# Fitting a nanobody to a helical surface of mixed chemistry

A surface that mixes acidic and hydrophobic side chains poses a double problem. A binder benefits from shielding the hydrophobic groups from water, but pays for any carboxylate that it buries without a partner. The target here, a DUF6985 domain-containing protein from Bacteroidales, presented such a surface to a nanobody.

Target sequence: MEDKVFGNLTFNHGWIKKEAISLWGKNYNLDIRTSSYPNQEPNEKQREAYKCFKSSISAIDEETQVKLAQFISDDPDSEISGSLEWVMNEFPEHVQPEEILFFQDGSYAIECCTDWNEDGISILINNKEVMIGYSDELLDRKI

Starting nanobody: QVQLQESGGGLVQPGGSLRLSCAASGTTFSLRYVGWYRQAPGKERELVASIALEDKTNYAESVEGRFTISRDNVKNTLYLQMNSLKPEDTAMYYCRDYVRKSWGQGTQVTVSS

Computed backbone of the complex, before any changes:
Amino acid sequence: MEDKVFGNLTFNHGWIKKEAISLWGKNYNLDIRTSSYPNQEPNEKQREAYKCFKSSISAIDEETQVKLAQFISDDPDSEISGSLEWVMNEFPEHVQPEEILFFQDGSYAIECCTDWNEDGISILINNKEVMIGYSDELLDRKI
Amino acid sequence: QVQLQESGGGLVQPGGSLRLSCAASGTTFSLRYVGWYRQAPGKERELVASIALEDKTNYAESVEGRFTISRDNVKNTLYLQMNSLKPEDTAMYYCRDYVRKSWGQGTQVTVSS
Repeated sequence: MEDKVFGNLTFNHGWIKKEAISLWGKNYNLDIRTSSYPNQEPNEKQREAYKCFKSSISAIDEETQVKLAQFISDDPDSEISGSLEWVMNEFPEHVQPEEILFFQDGSYAIECCTDWNEDGISILINNKEVMIGYSDELLDRKI
Repeated sequence: QVQLQESGGGLVQPGGSLRLSCAASGTTFSLRYVGWYRQAPGKERELVASIALEDKTNYAESVEGRFTISRDNVKNTLYLQMNSLKPEDTAMYYCRDYVRKSWGQGTQVTVSS
């Protein structure tokens, strides 16, 4: 389908496209996904969230970089240890974003895999508030 | 581009106090992860204090209890309150933005014994 905000989308467990996004000093080709039923277009909250993400990506990059480094640094089970500065510069070798999922309520999450935890990490963003956690814990209540 | 400008250095007697400031300017202000470093003549630059999100602070052992790092998000300014100054604190003090990997030009602190 052609969406007025997201552009060209295909359906596969929601509407999806690929998009090149720079985060944390690296370039990624991410899945952009909306949480939707097959006969339902992305809603206006999802469209607005995507526009805000695109216009705010520089600020989101900066805040998520520090928050993710702090989360990893505080986690005794992570394979990345050192000063906060070292963790901030090192974690992109161990954490790979794969998808940005836009929820019906207008919040969204950056879904990441890691090399130490099979559940992965979610970065949940709602009205510029950023929460970080392991995906099965953080997103269990988010549909 | 973020530009960092330190101020507040000077000459002070042992036991005295100074407050350093670092003003950040540019198209986007963000003091998310910032710190103070110092470099004495003939020595390498060393961390003095840093502050990250949720006011998580880190201090060098040599200054803990005497120095306090803080920031003002309204003024986009990083501070270092230096109390009980010693001759060993004499150095050029630098502000660092860890996210943008940028440095200020420095401000001199001289503690005369």

Residues are numbered sequentially along each chain, not by an antibody scheme. The largely helical site included the target's hydrophobic V66, L84 and M88, its polar Q70, and its acidic E62, E63, D74 and E85. Each round mutated the template, meaning the best design up to that point. All structures and effects on binding came from computational prediction, and none was measured.

## CDR1 and CDR2 over the hydrophobic patch

Round 1 introduced S30A/Y33L/K56R into the nanobody. S30 had only grazed target E62, and K56 had formed a salt bridge with target D74. Y33 had rested against the target's V66, L84, E85 and M88, with a hydrogen bond to the E85 backbone. The combination was predicted to be harmful. The variant could not be placed reliably on the target, and the loss could not be assigned to any one mutation.

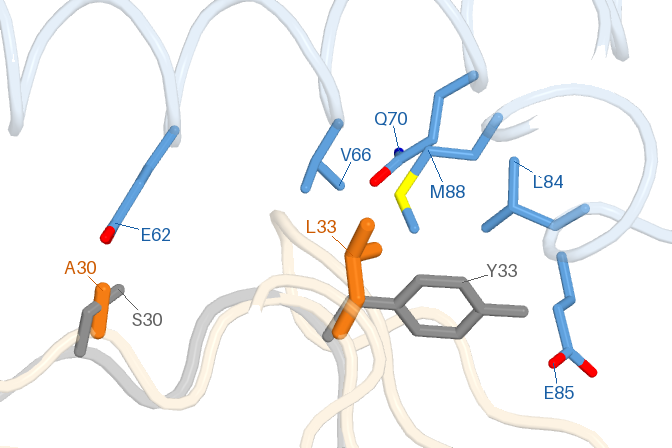
Y33L and S30A near target E62, V66, L84, E85 and M88, with old side chains gray, new ones orange and target residues blue. These views use one predicted model apiece and draw its polar contacts as dashes; the description keeps to bonds found in a majority of the models.

Round 2, Y33S/L53M/K56E, changed the same tyrosine and lysine along with L53, which had lain against target V66 and K67 and hydrogen-bonded through its backbone to target Q70. Predicted affinity decreased, and no dependable binding geometry emerged. Serine may have left the hydrophobic patch uncovered, and glutamate may have been repelled by target D74, but these effects were not separated from each other or from that of L53M.

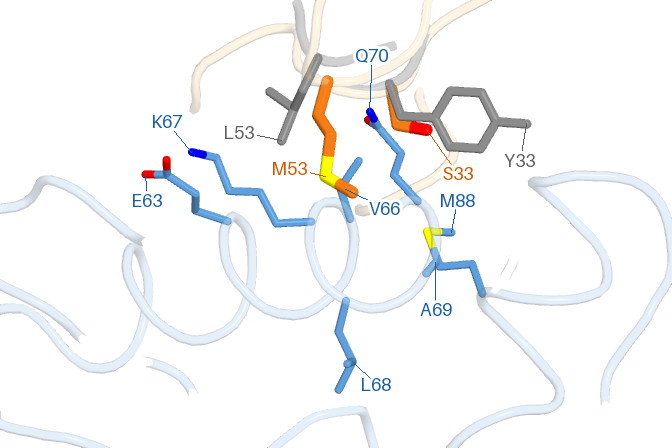
Y33S and L53M, overlaid on the template's pose, beside target V66, K67, Q70 and M88.

## CDR3 at target E85, CDR2 at target V66 and Q70

In round 3, R96N replaced a binder arginine that had formed a salt bridge with target E85. The variant was a poorer predicted binder, with an uncertain position on the target. Asparagine differs from arginine in charge, length and backbone preference, so this result alone did not show that the salt bridge was needed.

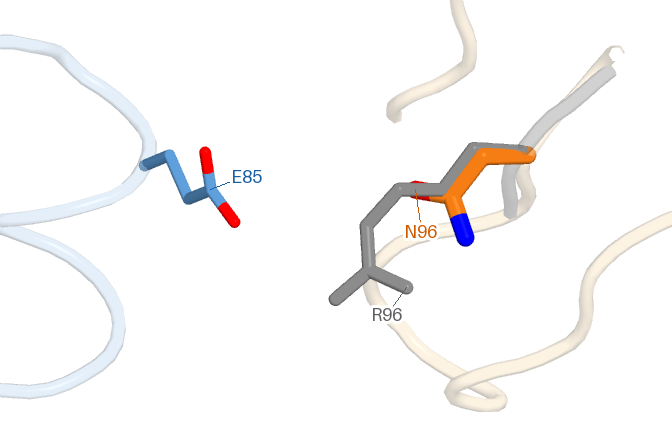
R96N, overlaid on the template's pose, with target E85.

Round 4 tested L53N alone, at the leucine that met target V66 and K67. The mutation was expected to reduce affinity. No trustworthy contacts were available, but asparagine is close to leucine in size, which suggested that a polar amide was a poor substitute beside a valine and the hydrocarbon stem of a lysine.

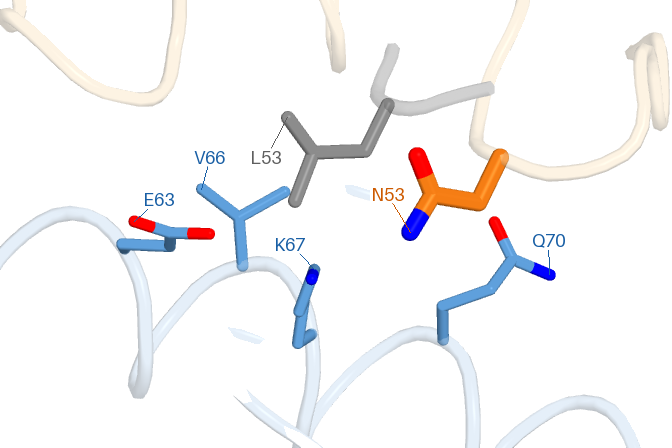
L53N beside target E63, V66, K67 and Q70.

Y98P, in round 5, exchanged a CDR3 tyrosine that had leaned on target E85. It was predicted to be harmful, and the complex was poorly defined. Proline restricts the backbone and lacks an amide hydrogen, so the cause may have been a distorted loop more than a missing ring.

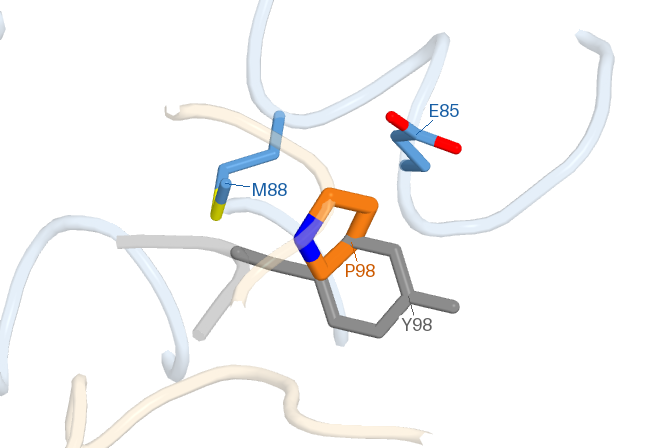
Y98P, overlaid on the template's pose, near target E85 and M88.

Round 6 returned to the arginine paired with target E85, this time as R96I. The mutation was predicted to be harmless, though with no clear gain it was not kept. Isoleucine made no persistent contact with the target. The salt bridge therefore appeared dispensable, and its loss was unlikely to explain the asparagine result.

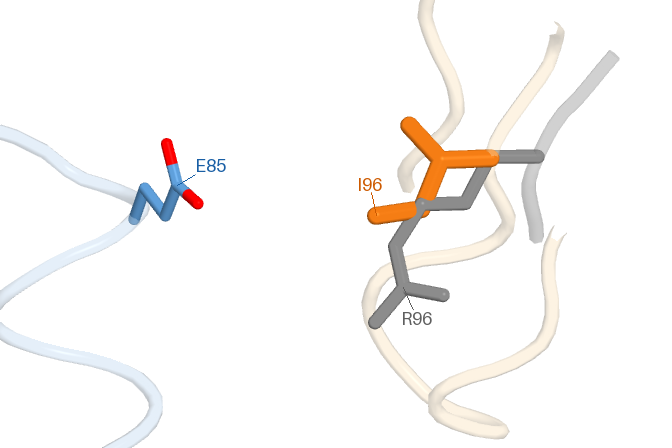
R96I with target E85.

In round 7, L53W put tryptophan in place of the leucine lying on target V66 and K67. Predicted affinity decreased, and the variant found no convincing placement. Hydrophobic character alone did not seem to suffice here, perhaps because the broad, rigid indole fitted badly against the helix.

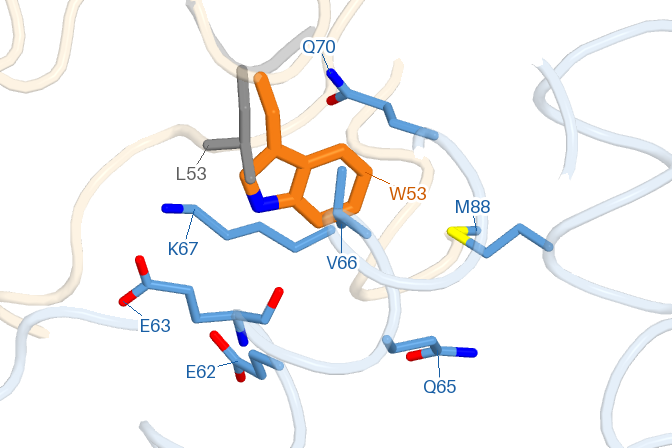
L53W, overlaid on the template's pose, among target E63, V66, K67 and Q70.

Round 8 tried R96Y, again replacing the partner of target E85. Predicted affinity was essentially unchanged, and the template kept its arginine. Like isoleucine, tyrosine had no lasting contact with the target. Both residues suit an extended strand better than asparagine does, so position 96 may have mattered mainly for supporting the base of CDR3.

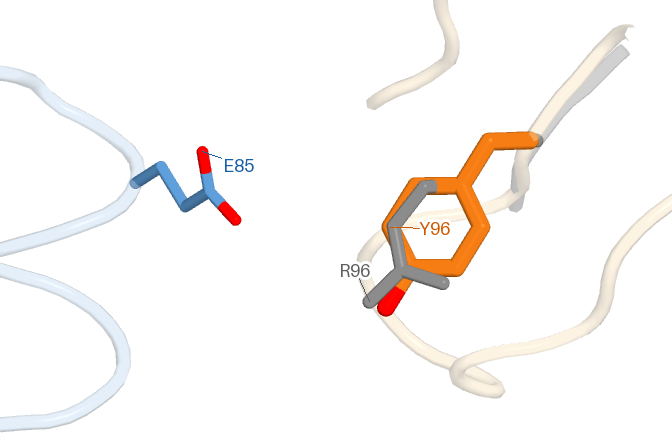
R96Y with target E85.

A52L, in round 9, enlarged a CDR2 alanine that had only brushed target Q70 and L84. The result was a poorer predicted binder whose contacts could not be read with confidence. A light contact does not always mean spare room, and leucine may have crowded either the target or its own loop.

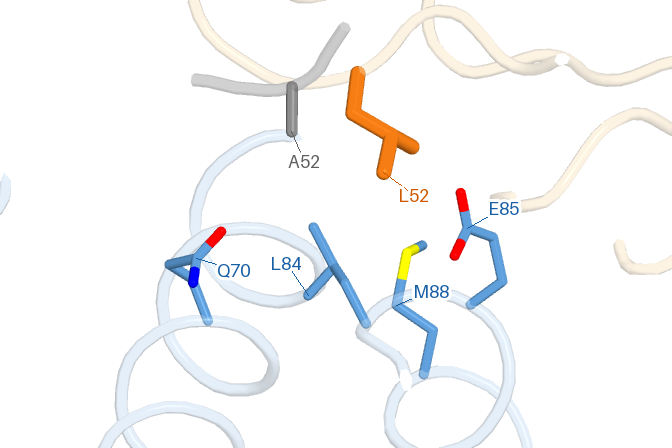
A52L near target Q70, L84, E85 and M88.

## The loops around target E62

Round 10 combined S30A/L53R/R96N. The serine had been at the fringe of target E62, the leucine against target V66 and K67, and the arginine paired with target E85. Together the mutations were expected to reduce affinity, and they left the binding mode unresolved. R96N had already been unfavorable alone, and an arginine near the positive K67 could have added to the cost.

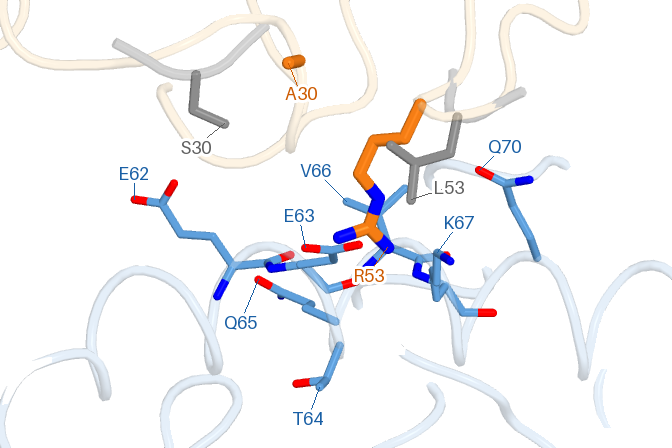
L53R and S30A, overlaid on the template's pose, near target E62, V66, K67 and Q70.

Round 11 rewrote part of CDR3 with Y98H/V99T/R100F. Y98 had touched target E85, while V99 had rested on target E62 and R100 had formed a salt bridge with it. Predicted affinity decreased, with no reliable structure of the complex. Phenylalanine offers a carboxylate neither charge nor a conventional hydrogen bond, which was one possible cause, but the other mutations could also have contributed.

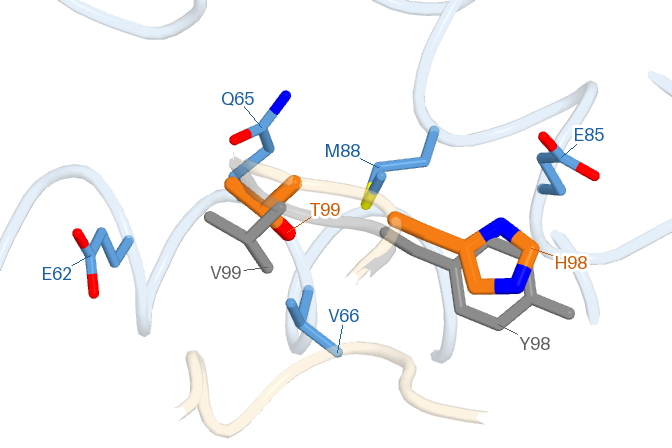
V99T and Y98H, overlaid on the template's pose, near target E62, V66, E85 and M88.

In round 12, R32M/L53F/R100A replaced both arginines that had formed salt bridges with target E62, along with the leucine on target V66 and K67. R32 had also lain against target E62 and E63. This set was predicted to be harmful, and the nanobody's placement was uncertain. Depriving E62 of its positive partners and putting a ring at position 53 were both plausible causes.

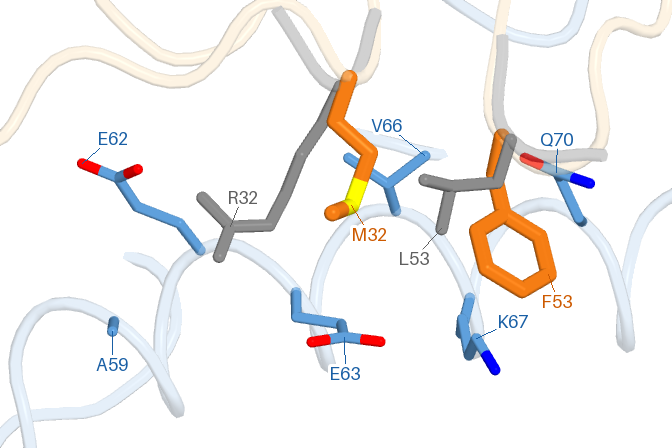
L53F and R32M, overlaid on the template's pose, near target E62, E63, V66 and K67.

## The surface around target L84 and D74

Round 13, still working from the starting design, made N58E at a CDR2 position with no stable target contact. The mutation was predicted to be helpful, and this variant became the template. The glutamate made no stable contact either, so the contacts did not explain the gain.

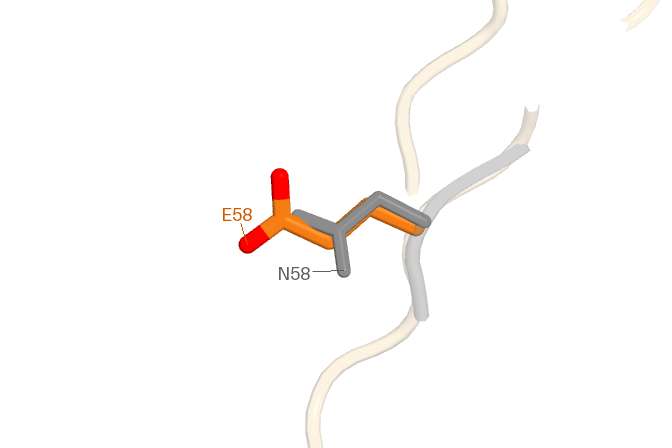
N58E, with no target residue close enough to be drawn.

Round 14 added Y33L/K56R/Y98A. Y33 had covered target V66, L84, E85 and M88 and hydrogen-bonded to the E85 backbone, K56 had paired with target D74, and Y98 had rested on target E85. Predicted affinity increased greatly, and all three mutations joined N58E in the template.

L33 lost the hydrogen bond but covered the same residues, and A98 still touched target E85. R56 kept the salt bridge to D74 and also lay against target Q70 and L84. Elsewhere, binder E58 now contacted target S83 and L84 and hydrogen-bonded to the L84 backbone, while binder R32 lost its contact with target E63.

Trimming two tyrosines may have let CDR2 settle closer, where a backbone amide could satisfy the E58 carboxylate. No single mutation could be credited, however. Y33L and K56R had also been part of the unfavorable set in round 1, with S30A and without N58E or Y98A, so the accompanying changes appeared to matter.

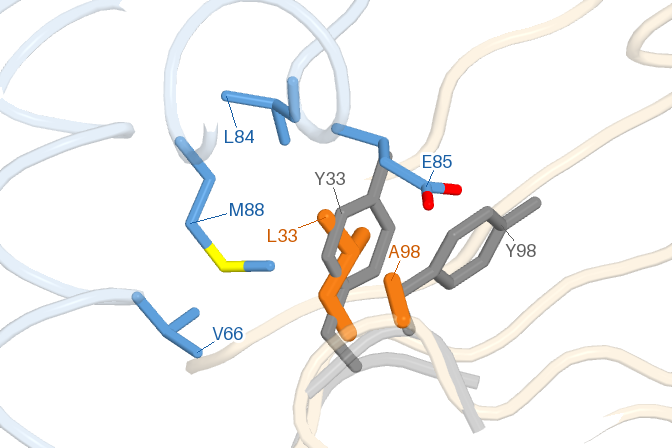
Y33L and Y98A beside target V66, L84, E85 and M88.

In round 15, R56N shortened the side chain that had stretched along target Q70 and L84 and paired with target D74. The variant was a poorer predicted binder, and arginine was retained. Asparagine made only a glancing contact with Q70. It probably lacked both the reach to cover L84 and the charge to engage D74.

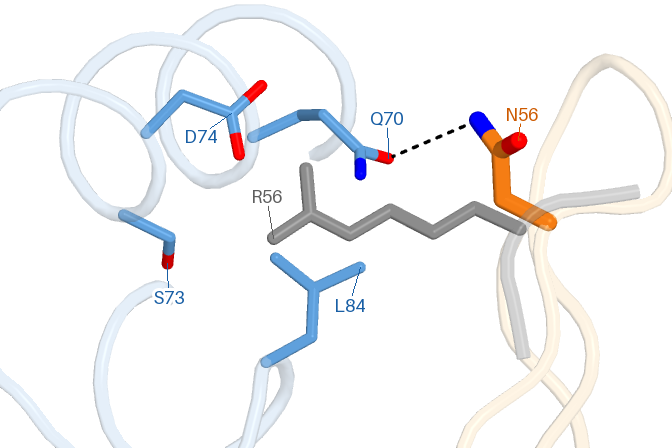
R56N near target Q70, S73, D74 and L84.

Round 16 tested L53G/E58L/R96Y. L53 had contacted target V66, K67 and Q70, E58 had met target S83 and L84 and bonded to the latter's backbone, and R96 had paired with target E85. The set was expected to reduce affinity sharply and was discarded. No credible complex was obtained. R96Y had been harmless in an earlier template, so suspicion fell on CDR2, where glycine removed a packing side chain and leucine could not accept the glutamate's hydrogen bond. Neither mutation was tested alone.

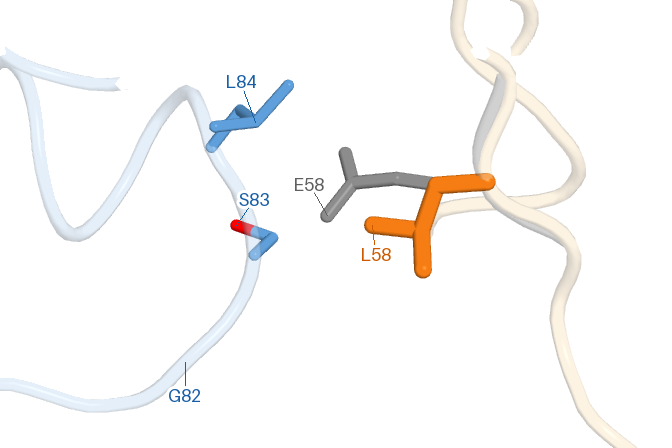
E58L, overlaid on the template's pose, beside target G82, S83 and L84.

## CDR3 beside target E62

Round 17 made R100H, replacing one of the arginines in a salt bridge with target E62. The mutation was expected to enhance affinity and was adopted. Histidine lay against E62 and formed a hydrogen bond with it, and binder R32 regained its contact with target E63. With R32 already supplying a positive charge, a compact hydrogen-bond donor may have fitted better than a second long cation.

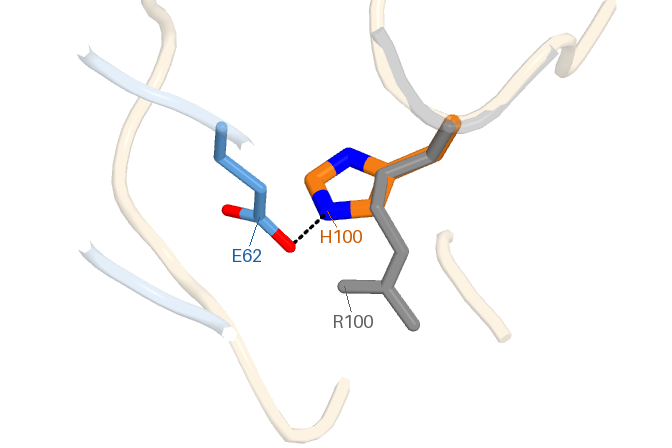
R100H with target E62.

## The interface as a whole

The best design came from round 17 and carried Y33L/K56R/N58E/Y98A/R100H. It was a far better predicted binder than the starting nanobody, and its interface was modelled with confidence.

Final nanobody: QVQLQESGGGLVQPGGSLRLSCAASGTTFSLRLVGWYRQAPGKERELVASIALEDRTEYAESVEGRFTISRDNVKNTLYLQMNSLKPEDTAMYYCRDAVHKSWGQGTQVTVSS

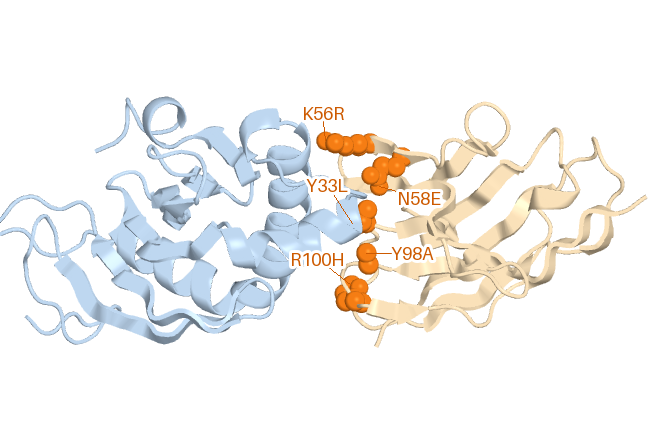
The final complex, with the target pale blue, the nanobody pale orange and the side chains that differ from the start as orange spheres.

The predictions favored medium-sized aliphatic side chains over the target's hydrophobic residues: binder L33 on V66, L84 and M88, and binder L53 on V66 and K67. The evidence was more direct at position 53, where both a polar and a bulky replacement were unfavorable alone. Leucine at 33 and alanine at 98 were favored only as part of a combination.

Around this center, the predictions favored polar groups with a suitable reach. Binder R56 supplied a long cation for target D74, E58 an acceptor for the target's L84 backbone, and R32 and H100 a charge and a hydrogen bond for target E62, with V99 alongside. Binder Y37 and K101 hydrogen-bonded to target E85 and N89, respectively, but were never varied. The salt bridge from R96 appeared optional, since isoleucine or tyrosine served about as well in the starting design.

The binder mutations to avoid, by these predictions, were asparagine or tryptophan at 53, enlargement to leucine at 52, proline at 98, and asparagine at 56 or 96. Despite the site's acidity, the favored design carried less positive charge than the start, which suggested that the placement of each polar group mattered more than overall charge.